# A helical minibinder against a thioredoxin family protein

The target was a thioredoxin family protein from Chitinophagaceae.

Target sequence: MRYLLVTLFIGISVLSAKAQQYEVVKDRTGKNLLKGFVTDSILRADTINYKWFGEHQAAYTPPETVVKAFADTKDNVSILIFFGTWCADSHYVIPRFYKILEQVGFDKNRLTVFALDRTKKDNAHFATNMNIAHVPTIIILKDGKELGRVVEYGPSGKFDEELATILKKAM

Starting binder sequence: DAKRIMKSILEEKLEAAIKSLEKVFSLAKKLDENPGDKELEKEQREAIKTFFKDNDRFTSEALIYYQ

Predicted structure:
Amino acid sequence: MRYLLVTLFIGISVLSAKAQQYEVVKDRTGKNLLKGFVTDSILRADTINYKWFGEHQAAYTPPETVVKAFADTKDNVSILIFFGTWCADSHYVIPRFYKILEQVGFDKNRLTVFALDRTKKDNAHFATNMNIAHVPTIIILKDGKELGRVVEYGPSGKFDEELATILKKAM
Amino acid sequence: DAKRIMKSILEEKLEAAIKSLEKVFSLAKKLDENPGDKELEKEQREAIKTFFKDNDRFTSEALIYYQ
């Protein structure tokens, strides 16, 4: 009998503090950026370097239609996020997106988040193989298959409504 | 007991996700050493698609536990 999931539940807070699949790298100006797998806990914990996270969450009220689309599909989809800690569009979109997920109680085990360097690379070629040319990009998967993606703000400029439209395919 | 069976199934899925992820990182290392190898590129594309297809609930946990 494997007890990994029981150990995982008990030790998740300890293991998440030890497990690191990202690195801190410097850009040409000497500014730090994250590269690799991350969670929002990093962005919330450092309110000096990531002050933009809280500011953009405070500025946003998710529309009810968007919240409903996520609530109705949250058990049927998985989500990939590709973003840059250096990217102003990511500063706008990512905290707002997390606010939607928080309101619906989206299972964090269905969310995978990659921070990219300025060349749009992570540390294991995920971004290349998912054809990420711009950040942020949010991809909706169902049963491992891409239903759709929103690049930056999306064509309408309303990334949240465009995600809600994609989610209708998961219903 | 259905709860015990479901727990065992979830543990097997997480372990499979970790193994699948090991292959993705191994191929990334090989490609860094052999840039432009088209067979390795194809293998990595397939490994990444398989990882997300087979492990969509456990992708973030597998990334935490890899190494």

All structures and outcomes described here were predicted by computation, and none was measured in an experiment.

## The second helix and the contacts around target His125

The first candidate carried leucine in place of Ser60, a second-helix residue with no steady target contact. With this edit, the binder was predicted to grip the target worse than the starting design did. Leucine only grazed target Lys108 and Asn109, the binder shifted, and its Leu31 left target His125. A greasy side chain probably gained little beside these polar residues.

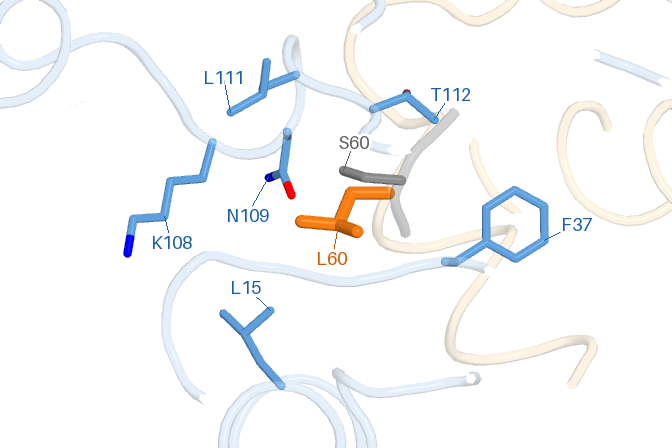
Leucine in place of Ser60 near target Lys108 and Asn109, with the old side chain gray, the new one orange and target residues blue. Throughout, dashed lines are the polar contacts of just the one model drawn; some don't hold up in repeat predictions, and the text doesn't count them.

Next came valine in place of Leu31, on the first helix, and asparagine in place of Gln44, on the second. Both old residues lay against target His125, and Gln44 hydrogen-bonded to it and to target Asn129. The pair left the binder with tighter predicted binding, making it the best design so far. Val31 still met His125, while Asn44 made only light contacts. In a shifted pose, binder Arg45, Arg57 and Ser60 reached target Asn129, Arg110 and Asn109, respectively. Shorter side chains may have let the helices settle better, though neither edit was tried alone.

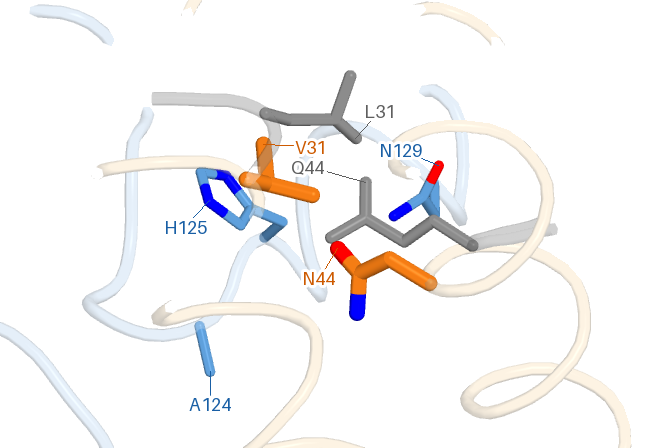
Valine in place of Leu31 and asparagine in place of Gln44, with target Ala124, His125 and Asn129.

## The binder's C-terminal end

Methionine was tried in place of Tyr66, which made a backbone hydrogen bond to target Gln21. Predicted affinity decreased relative to the best design so far. Methionine found no steady partner, and despite new contacts elsewhere, binder Phe51 and Ile64 left target Phe126 and Phe37, respectively. Tyrosine may have helped hold this end in position.

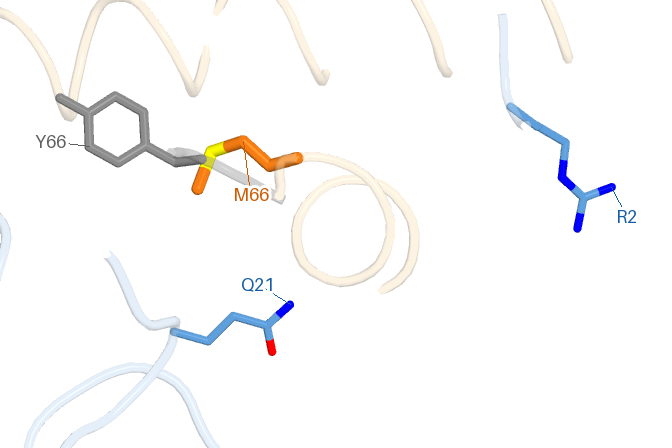
Methionine in place of Tyr66, with target Arg2 and Gln21.

Another candidate combined valine in place of Leu63, which rested on target Phe37, with glutamate in place of Tyr65, which brushed target Arg2. With these edits, the modelled binder gripped the target worse. Valine still reached Phe37, and glutamate formed no salt bridge with Arg2. Reduced nonpolar surface or valine's weaker helix preference might explain the result, but the edits could not be separated.

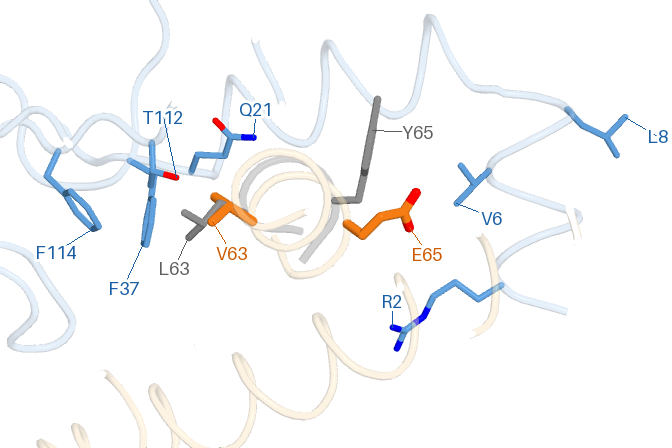
Valine in place of Leu63 and glutamate in place of Tyr65, with target Arg2, Phe37 and Phe114.

## The edges of the interface

Leucine was placed on the first helix in place of Glu15, which had no lasting target contact. The edit was expected to leave the binder binding less tightly. Leucine found no partner either, so the contacts did not explain the outcome.

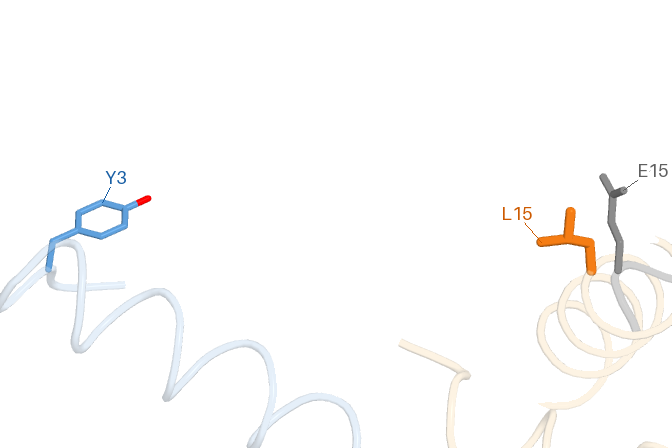
Leucine in place of Glu15, with target Tyr3.

The next edit put alanine in place of Arg57, which formed a salt bridge with target Asp107 and lay against target Arg110. Computed affinity was roughly maintained, and the best design so far stood. Alanine only skimmed target Asn109 and Arg110. Losing the salt bridge may have been offset by relieving repulsion between the two arginines.

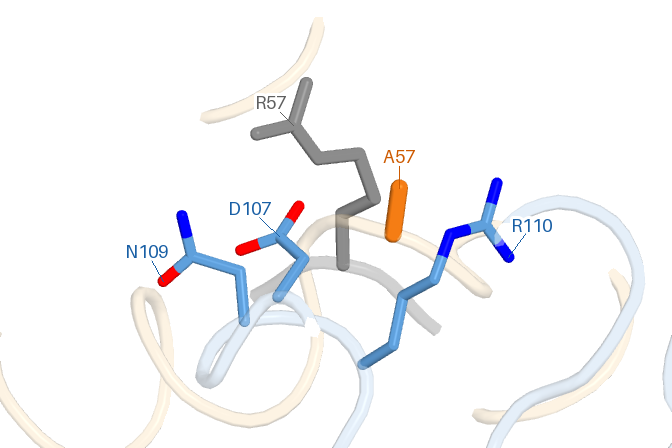
Alanine in place of Arg57, with target Asp107, Asn109 and Arg110.

## The surfaces around target Phe126 and Phe37

One candidate had threonine in place of Val24, a first-helix residue seated against target Phe126. With threonine, the binder was predicted to grip the target far worse. The contact persisted, and the two side chains are similar in shape, so the likely cost was a polar hydroxyl pressed against a nonpolar ring.

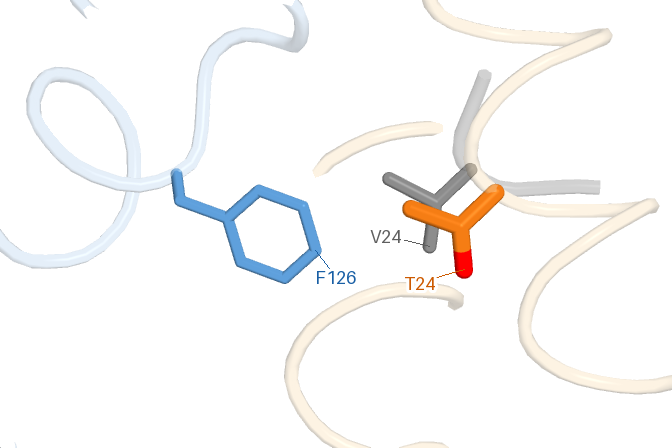
Threonine in place of Val24, with target Phe126.

Leucine in place of Glu15 was then paired with tryptophan in place of Phe52, which nestled among target Leu80, Phe126 and Met130. In the model, these edits left the binder binding far less tightly, and no reliable arrangement of the complex emerged. Leucine alone had cost less, suggesting that the larger ring overfilled this hydrophobic site, although tryptophan was never tried separately.

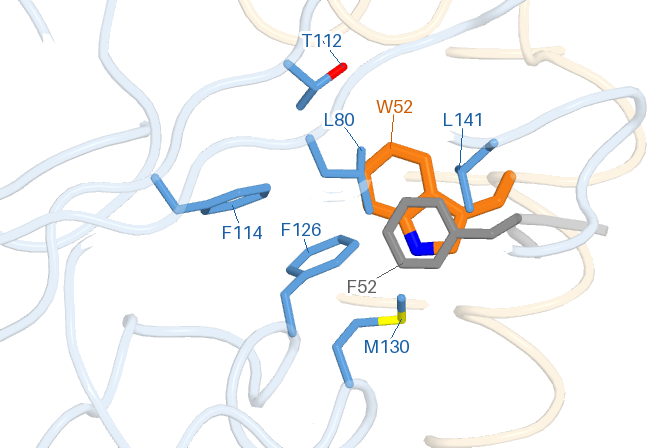
Tryptophan in place of Phe52, with target Leu80, Phe126 and Met130.

The following candidate carried histidine in place of Lys53, which grazed target Asp143 and Gly144, and proline in place of Ile64, which leaned on target Phe37. Predicted affinity held about level, and neither edit was kept. Histidine had no steady contact, and proline just reached target Arg110. The binder shifted, and new first-helix contacts, including its Leu21 with target Phe37, may have compensated for those lost.

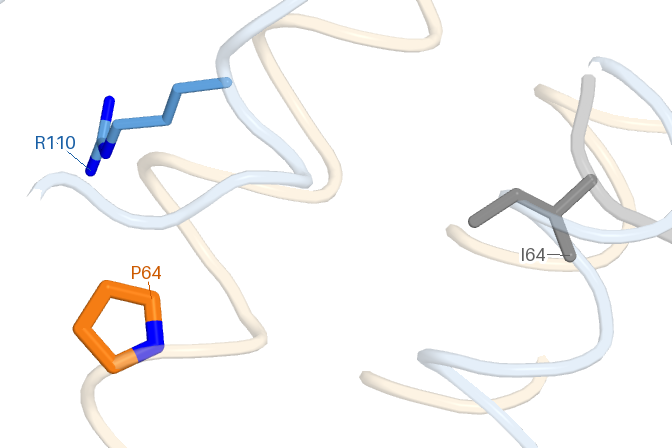
Proline in place of Ile64 near target Arg110, with the old binder laid onto the new pose.

Glutamate was tried in place of Phe25, which covered target Ala124 from the first helix. With this edit, the predicted grip was much worse. Glutamate scarcely reached Ala124, the pose moved, and binder Arg57 and Ile64 lost packing contacts. A charged side chain was probably a poor substitute for a broad nonpolar ring here.

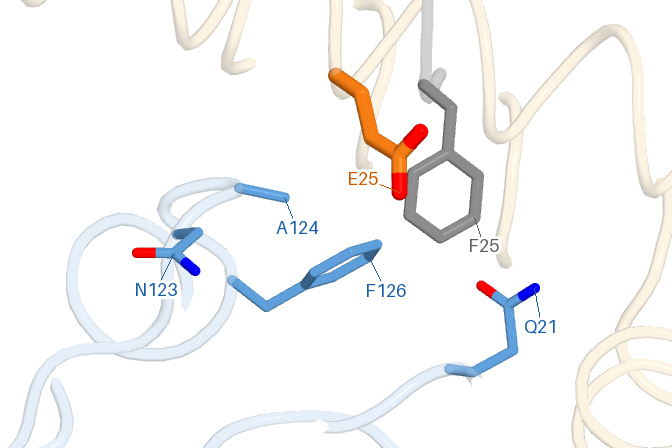
Glutamate in place of Phe25, with target Gln21, Ala124 and Phe126.

Another edit put phenylalanine in place of Val24, beside target Phe126. It left the binder with far weaker expected binding, and the complex could not be modelled with confidence. Together with the threonine result, this suggested a snug site needing a side chain both small and nonpolar.

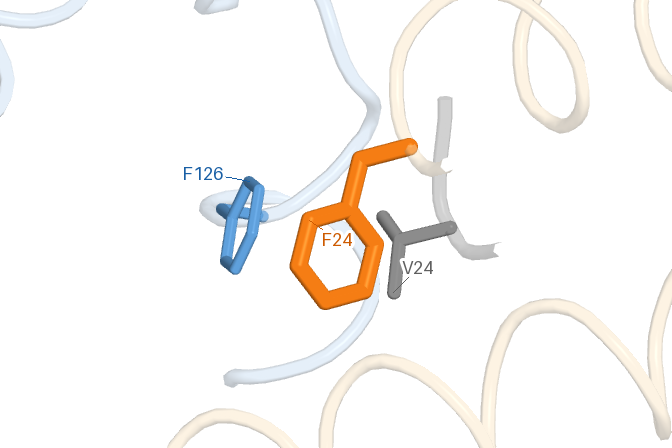
Phenylalanine in place of Val24, with target Phe126.

Arginine was then tried in place of Ile64, a neighbor of target Phe37. Predicted affinity increased, and this candidate became the best design so far. Arginine kept the Phe37 contact and added a hydrogen bond to target Asn109. Its long carbon chain and polar tip probably suited a spot where aromatic and polar residues adjoined.

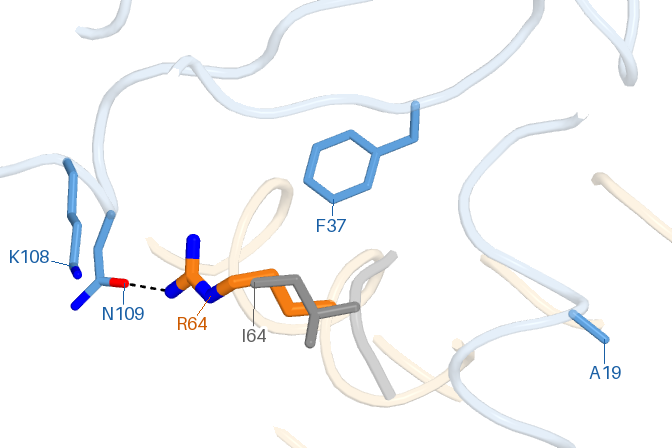
Arginine in place of Ile64, with target Phe37 and Asn109.

Phenylalanine in place of Val24, against target Phe126, was revisited in the design carrying Arg64. With it, the binder was again predicted to grip far worse, and no dependable pose was found. The distant arginine apparently did nothing to make room for the ring.

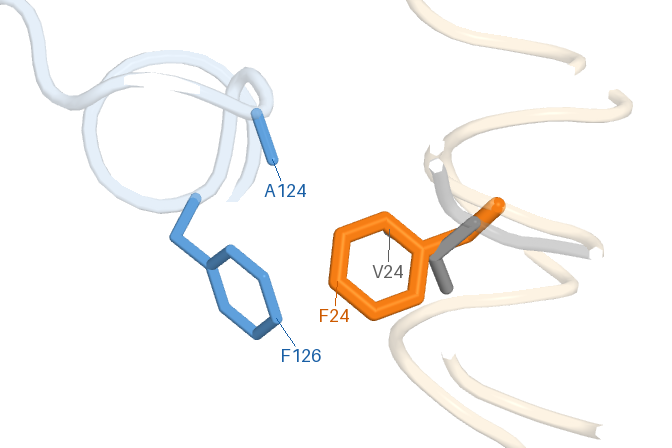
Phenylalanine in place of Val24, with target Ala124 and Phe126.

## The contacts near target Thr112 and Gln21

The next candidate had alanine in place of Thr59, a second-helix residue hydrogen-bonded to target Thr112. The edit was predicted to leave the binder binding more tightly, and it was carried forward. Alanine hardly met Thr112, but binder Asp56 rearranged, nestling against target Ser78, bonding to the backbone of target Gly144 and escaping the like charge of target Asp143. The smaller, helix-favoring residue may have allowed a closer fit worth more than the lost bond.

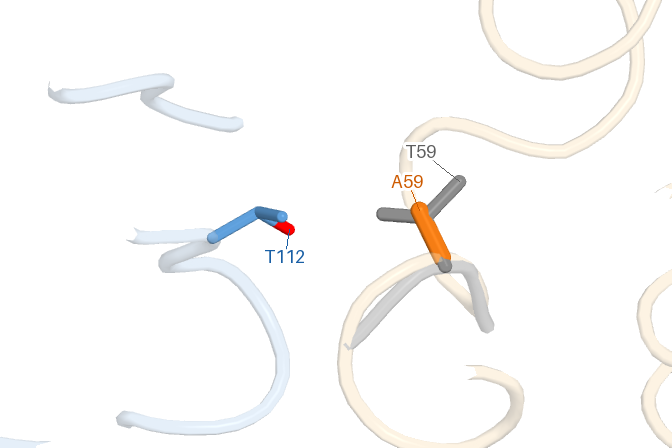
Alanine in place of Thr59, with target Thr112.

Phenylalanine was tried in place of Leu21, which made glancing contact with target Phe126 from the first helix. Computed affinity fell sharply against the best design so far. The ring reached target Phe37 and Phe126, but binder Asn44 and Ile48 left target His125, and binder Phe52 left target Met130. The added bulk probably disturbed the central packing.

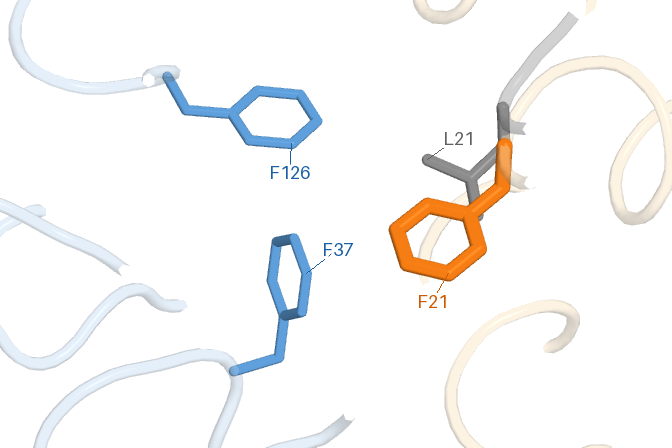
Phenylalanine in place of Leu21, with target Phe37 and Phe126.

Arginine was also tried in place of Leu21, at the edge of target Phe126. With it, the modelled binder gripped the target far worse. Arginine hydrogen-bonded to target Gln21 and met target Phe37, but the binder shifted, and its Asn44 and Ile48 again left target His125. Both larger residues seemed to gain local contacts at the expense of the overall fit.

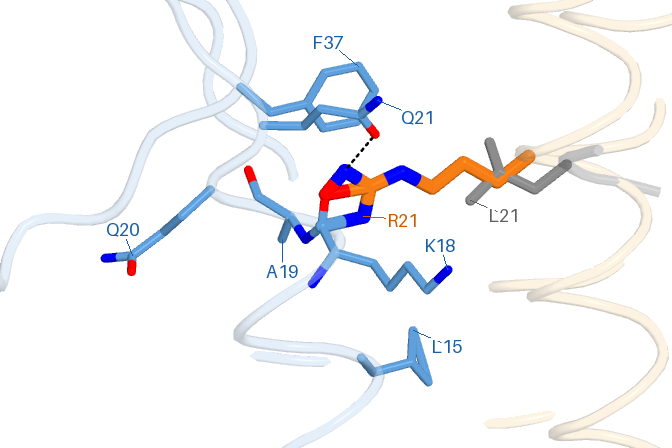
Arginine in place of Leu21 near target Gln21 and Phe37, with the old binder laid onto the new pose.

## What the target wanted from a binder

The best design overall carried valine in place of Leu31, asparagine in place of Gln44, alanine in place of Thr59 and arginine in place of Ile64. Its interface was modelled with confidence, and its predicted binding was far better than the starting design's.

Final binder sequence: DAKRIMKSILEEKLEAAIKSLEKVFSLAKKVDENPGDKELEKENREAIKTFFKDNDRFASEALRYYQ

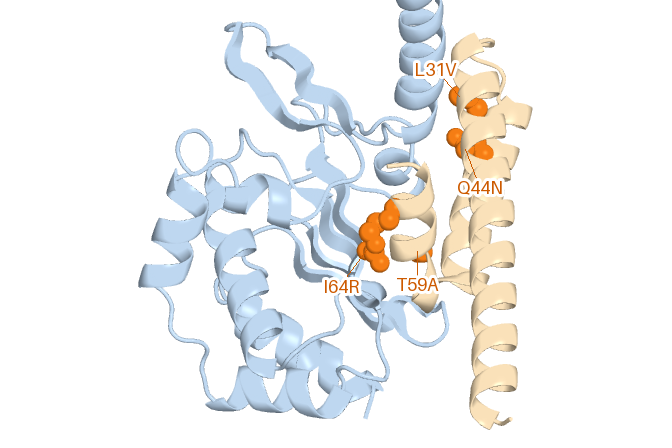
The whole final complex, with the target pale blue, the binder pale orange and side chains that differ from the start as orange spheres.

The predictions favored a closely fitted nonpolar core, with binder Val24, Ile48, Phe51 and Phe52 around target Phe126, and binder Phe25 over target Ala124. Position 24 needed a small hydrophobic side chain, while phenylalanine suited positions 25 and 52. Beside target His125, the shorter Val31 and Asn44 were favored as a pair, alongside a hydrogen bond from binder Asp32.

Along the second helix, the predictions favored alanine at 59, serine over leucine at 60, and arginine at 64, spanning target Phe37 and Asn109. Binder Asp56 supplied hydrogen bonds, Leu63 covered target Phe37 and Phe114, and tyrosine was preferred to methionine at 66. Arg57 appeared dispensable despite its salt bridge.

The predictions argued against extra bulk at binder positions 21, 24 and probably 52, a hydroxyl at 24, a negative charge at 25 and leucine at 15. Above all, they disfavored new contacts that came at the cost of the packing around target His125 and Phe126.